The target was an ATP-dependent DNA ligase from Bacillales.

Target sequence: MLFISPMLLHKADEPFDNLDFITELKLDGIRLIYSVDDAGKVRLYSRHNNEITAKFPELHSLDIPPGTTLDGELIVSDNDGKPDFEAVMSRFMSRKDKTPISFVAFDVIQHEGKRVTNLPLLNRKEILADLVPTDSALLSKVQFVEGHGSAYFDAVCSQSLEGVVLKRKDSGYQVAKRSTDWLKVILTIL

Starting minibinder sequence: MSKERRKRVVKLYLKDLRKEIKKDPALHTPQGRYNYLKSLAGYFFDPDDPNGETVVDLTLANF

Here is the predicted structure of the unmutated complex.
Amino acid sequence: MLFISPMLLHKADEPFDNLDFITELKLDGIRLIYSVDDAGKVRLYSRHNNEITAKFPELHSLDIPPGTTLDGELIVSDNDGKPDFEAVMSRFMSRKDKTPISFVAFDVIQHEGKRVTNLPLLNRKEILADLVPTDSALLSKVQFVEGHGSAYFDAVCSQSLEGVVLKRKDSGYQVAKRSTDWLKVILTIL
Amino acid sequence: MSKERRKRVVKLYLKDLRKEIKKDPALHTPQGRYNYLKSLAGYFFDPDDPNGETVVDLTLANF
């Protein structure tokens, strides 16, 4: 089985500035576990371990080597480049909906057939950058800044985006755990 | 989740359920529909997000 249960986010009420953390945009889409088996065959899994490989055939031919498992968010971008949650839901639920999707990776769980969950986050980010050296419309890496959680959150709110995720730089990947190493701060404007 | 976004999500769930019920006899019972929608919500909502269950409940109430 190529599914590895994703690390979950712990809610935080407010952003903070701490150089032990990075800050990422919180993407509003579908959590996706992207695995390549030892024969080079792609398998796609939801956060709750349902195989959804057949739903996104455009992801089957990405140049990701065998023995890799990526963690990321599947999104649909609107005309302004912002994630469109309803559009990704529509694409997911309808085989006739051909709206282009994007897979935005933010972590590596397995590399070269071995779990890398014990490595610090920034080391896993380096592996991810090597695996995806150039962002494309179909496959990209989440952008992040080191520290500056409050300023980054303010910028996100000014654009009416969902929020941010603050992640501890030296944290391991906590398989299946809701950890304070990954903190979501969500815009609560109703 | 805004009320407006919630209504649109419920409409998407209803459209999907009405299509899928034609293909899957398990959806002919209330428990089958609940199980299907709960699994569907798992794709889009973190387990700690109450909107996931709210959308399921509203979809069933409007079915």

All structures and mutation effects described here were computed predictions, not measurements.

## Variant 1: Y13→N

With Y13→N in the binder, affinity was predicted to fall sharply relative to the parent, the best design so far. Y13, in helix 1, had packed against target M89 and M93. The variant could not be placed reliably on the target, perhaps because a short, polar asparagine covers these methionines poorly. The mutation was discarded.

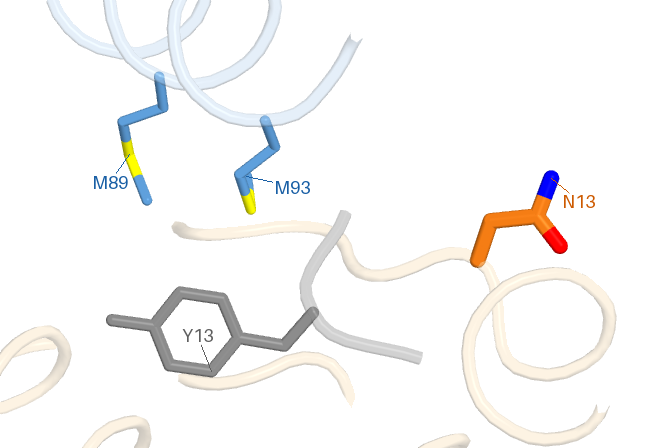
Y13→N overlaid on the parent's pose near target M89 and M93, with the old side chain gray, the new one orange and target residues blue. These views use one predicted model apiece and draw its polar contacts as dashes; the text follows the consensus of the predictions, so the two can differ.

## Variant 2: R5→H

The R5→H variant was predicted to keep roughly the parent's affinity. In helix 1, R5 had formed a salt bridge with target D28 and rested on F85. Histidine gave up the bridge but packed against F85 and E86, suggesting that this charge pair was replaceable. The parent was retained.

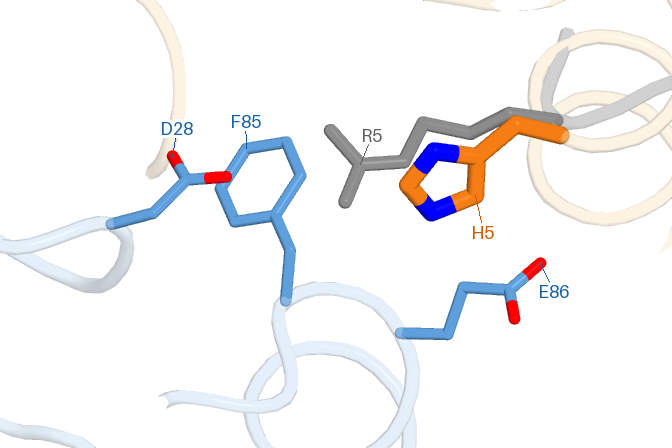
R5→H with target D28, F85 and E86.

## Variant 3: K19→L and L40→K

The modeled complex suggested that K19→L with L40→K greatly loosened binding. Binder K19 had hydrogen-bonded to the backbone of target M93, while L40, in helix 2, had packed on F92 and M93. Neither replacement held a steady contact, and binder L12 also lost M93. A charge beside this nonpolar patch was a plausible cause, although the mutations were not separated. Neither was kept.

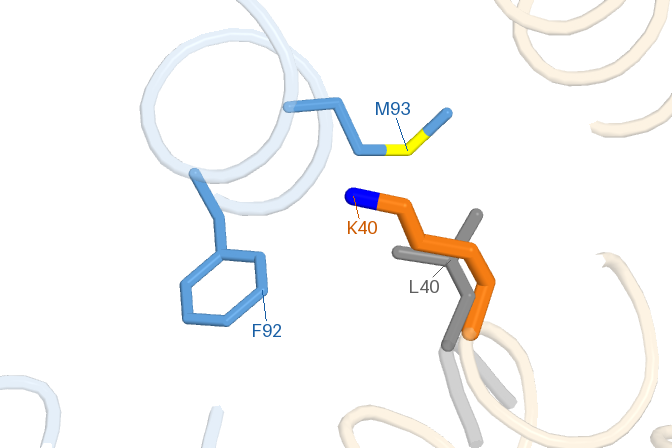
L40→K with target F92 and M93.

## Variant 4: R5→K, V9→I and F44→L

For R5→K, V9→I and F44→L together, the predicted binding outlook was strongly negative. In the parent, R5 met target D28 and F85, V9 touched M89, and F44, in helix 2, nestled among I30, F85, M89 and F92. No dependable pose emerged. Leucine may have underfilled the hydrophobic site of F44, but either helix 1 change could have contributed. The parent stood.

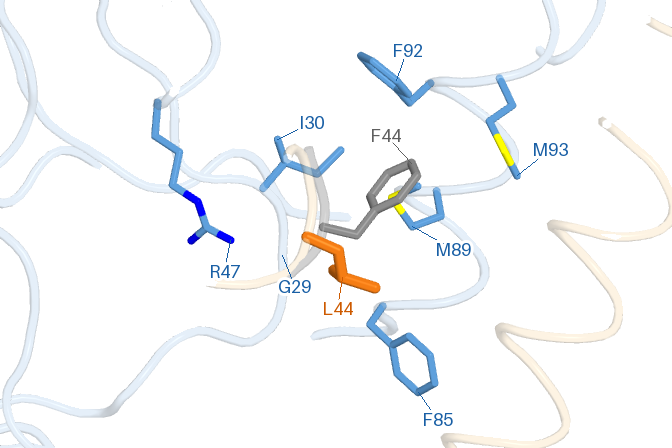
F44→L with target I30, F85, M89, F92 and nearby residues.

## Variant 5: Y13→K

In the Y13→K variant, association with the target was predicted to be far weaker than in the parent, and the binding pose was uncertain. Like asparagine, charged lysine was presumably a poor substitute for a ring lying against target M89 and M93. It was rejected.

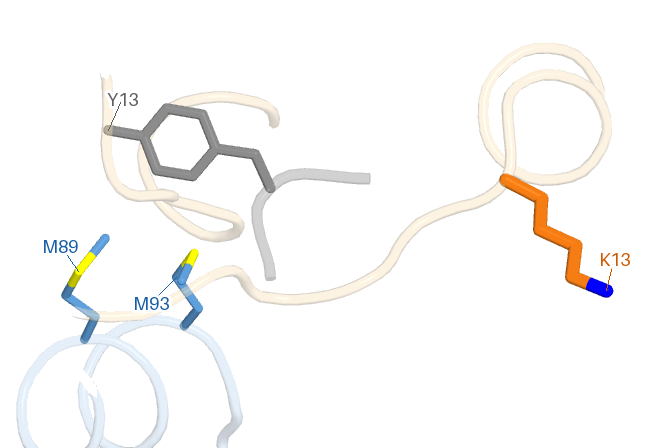
Y13→K overlaid on the parent's pose, with target M89 and M93.

## Variant 6: S39→H

When the binder carried S39→H, its predicted affinity rose. In helix 2, S39 had hydrogen-bonded to target N50 and, through its backbone, to H48. Histidine kept only the backbone bond, while binder R5 gained packing on target E86. These contacts did not readily explain the improvement. The variant became the parent.

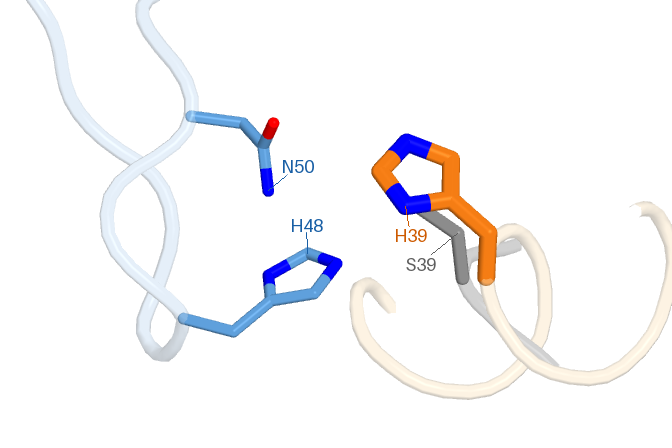
S39→H with target H48 and N50.

## Variant 7: E20→K, H39→Y and L40→H

The variant combining E20→K, H39→Y and L40→H lost much of its predicted affinity and had no reliable pose. Binder E20 had made no lasting contact, H39 had bonded through its backbone to target H48, and L40 had rested on M93. A more polar residue at position 40 may again have been costly, though its effect was not isolated. All were dropped.

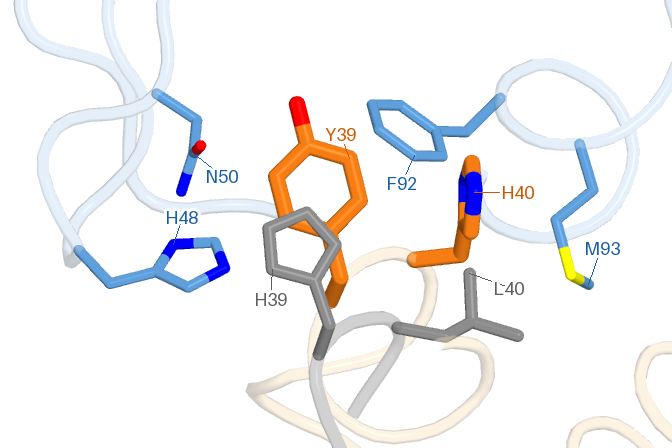
H39→Y and L40→H overlaid on the parent's pose, with target H48, N50, F92 and M93.

## Variant 8: Y43→L and F44→M

Modeling indicated that Y43→L with F44→M loosened binding severely. In helix 2, Y43 had lain across target S46, H48, N50, I52 and F92, next to F44 in its hydrophobic site. The variant's placement was uncertain. Both replacements were nonpolar, suggesting that hydrophobicity could not make up for the broad, flat shape of one or both rings. The parent was unchanged.

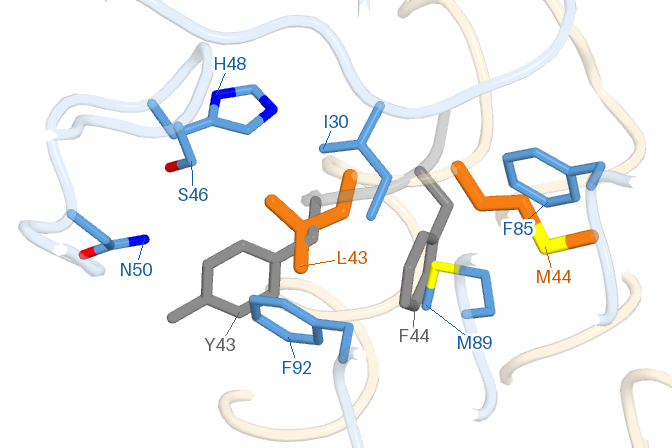
Y43→L and F44→M with target I30, S46, H48, N50, F85, M89 and F92.

## Variant 9: F44→L and D46→N

The computed outlook for binding with F44→L and D46→N was very unfavorable, and no trustworthy pose was found. Binder D46, in the loop after helix 2, had formed salt bridges with target R47 and R178, which neutral asparagine cannot make. Loss of this charge, of the F44 ring, or of both could have been responsible. Neither mutation was adopted.

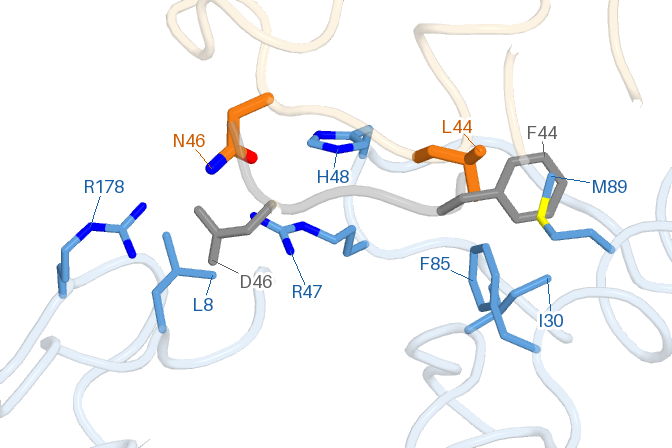
F44→L and D46→N with target I30, R47, F85, M89, R178 and nearby residues.

## Variant 10: D46→E and P47→D

With D46→E and P47→D, the modeled interaction was stronger than the parent's. The longer E46 exchanged target R47 and R178 for salt bridges with K26 and K184. Binder D47 hydrogen-bonded to target H48, whereas proline had only grazed target R47. Binder H39 lost its bond to H48, and Y43 its packing on H48 and I52. A more acidic loop probably suited this basic region, though neither mutation was tested alone. Both were carried forward.

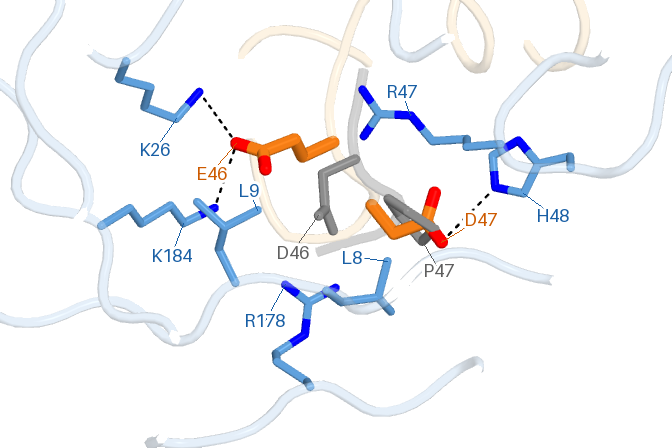
D46→E and P47→D with target K26, R47, H48, R178, K184 and nearby residues.

## Variant 11: Y13→F, K19→R and G42→S

Introducing Y13→F, K19→R and G42→S raised the predicted affinity. F13 kept a ring on target M93 but left M89, which binder L12 now contacted. R19 lost the hydrogen bond to the M93 backbone and only brushed M93 and S94. In helix 2, S42, like glycine before it, scarcely reached target R47 and H48. The contacts did not identify the source of the gain, but the tyrosine hydroxyl appeared dispensable. This variant became the parent.

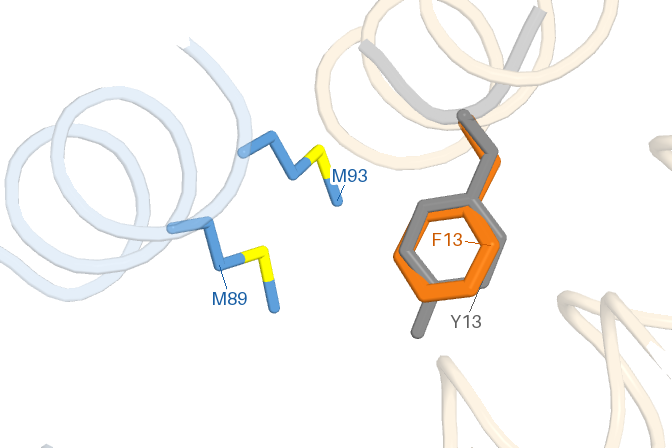
Y13→F with target M89 and M93.

## Variant 12: F45→D

The F45→D variant was predicted to lose substantial affinity. Binder loop residue F45 had packed on target F85 and M89 and made a backbone hydrogen bond to R47. Aspartate traded these for a salt bridge with R47. Binder F13 regained M89, but E46 lost its salt bridges and D47 its bond to H48. The ring therefore seemed both to cover nonpolar surface and to position the acidic loop. F45 was retained.

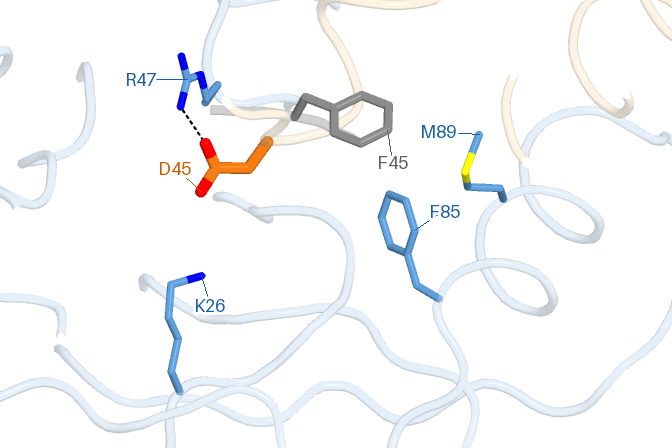
F45→D with target K26, R47, F85 and M89.

## Variant 13: R8→N and F44→E

The model suggested that R8→N with F44→E markedly weakened binding, leaving the pose unresolved. In helix 1, R8 had packed against target E86 and formed a salt bridge with it. Asparagine removed that charge, while glutamate put a charge where F44 had met target I30, F85, M89, F92 and M93. Either change could have been costly, and both were discarded.

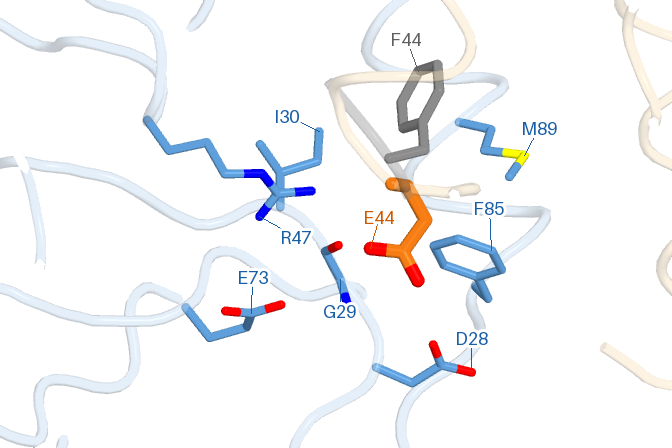
F44→E overlaid on the parent's pose, with target I30, F85, M89 and nearby residues.

## Variant 14: R8→K, F44→Q and D48→Y

Binding prospects for R8→K, F44→Q and D48→Y were computed to be far poorer, with no convincing pose. Lysine preserved the charge that had faced target E86, but glutamine made position 44 polar. Tyrosine removed the loop carboxylate that had bridged to target R178 and K184. The latter two changes were the likelier causes, although none was isolated. The parent stood.

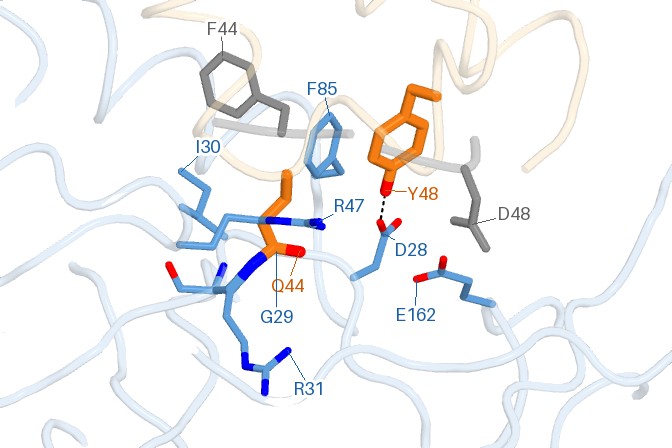
F44→Q and D48→Y with target D28, I30, R47, F85 and nearby residues.

## Variant 15: L40→I, S42→F and F44→I

In the variant with L40→I, S42→F and F44→I, the interaction was predicted to be much weaker, and the pose was unreliable. L40 and F44 had both packed on target F92 and M93. Isoleucine branches close to the backbone and may have fitted poorly, while phenylalanine added bulk where serine had hardly met target R47 and H48. None was kept.

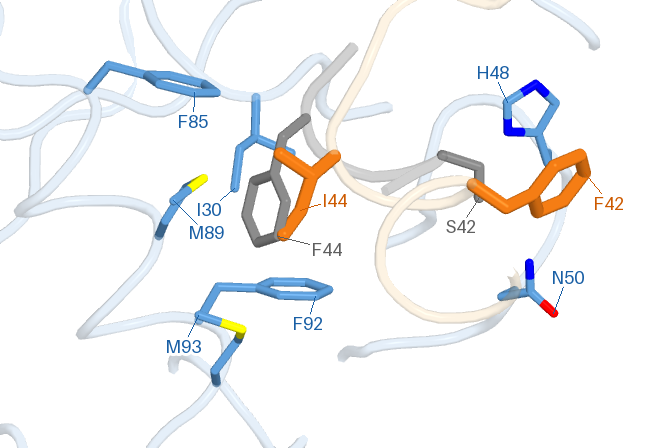
F44→I and S42→F with target I30, H48, N50, F85, M89, F92 and M93.

## Variant 16: R19→K

With R19→K, predicted affinity held about steady. Lysine restored the hydrogen bond to the target M93 backbone, while binder F45 lost its backbone bond to R47. Either basic residue thus seemed acceptable at position 19. The parent was retained.

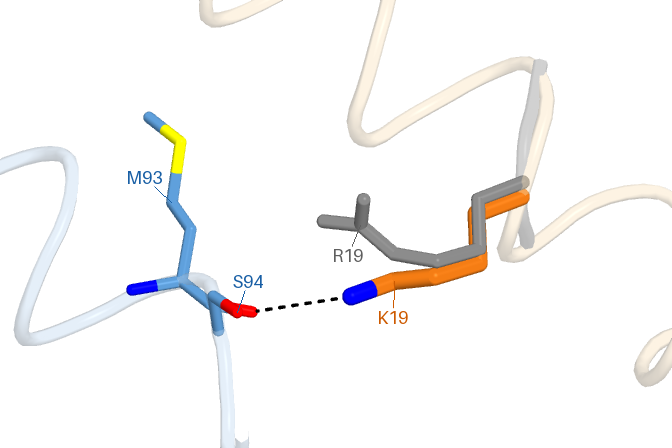
R19→K with target M93 and S94.

## Final design and target preferences

The best design was variant 11, carrying Y13→F, K19→R, S39→H, G42→S, D46→E and P47→D. It had a confidently modeled interface and was predicted to bind far better than the starting design.

Final sequence: MSKERRKRVVKLFLKDLRREIKKDPALHTPQGRYNYLKHLASYFFEDDDPNGETVVDLTLANF

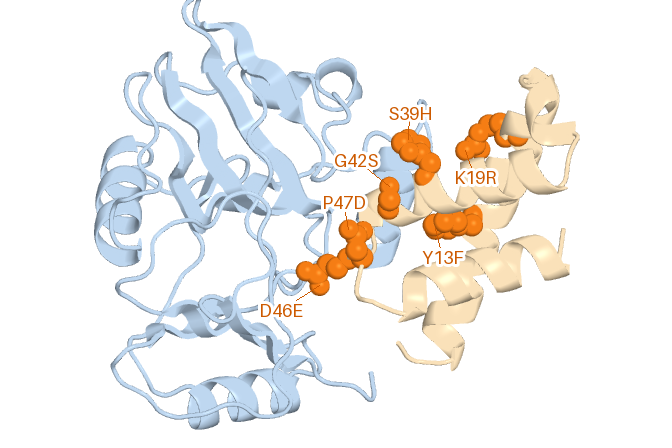
The final complex, with the target pale blue, the binder pale orange and side chains that differ from the start as orange spheres.

The predictions favored hydrophobic coverage of target I30, F85, M89, F92 and M93, supplied by binder V9, L12, F13, L40, Y43, F44 and F45. Single mutations supported an aromatic ring at positions 13 and 45. Leucine at 40 and rings at 43 and 44 also appeared preferable, though they were only changed alongside other residues. Every variant lacking F44 fared far worse.

Around this core, the predictions favored an acidic binder loop, with E46 facing target K26 and K184, D47 bonding to H48, and D48 pairing with R178 and K184. In helix 1, R8 complemented target E86, while R5 tolerated histidine and R19 tolerated lysine. Histidine was preferred to serine at binder position 39, for unclear reasons. The changes to avoid were polar or charged residues against the hydrophobic patch, even where they gained a salt bridge, and probably aliphatic replacements for F44.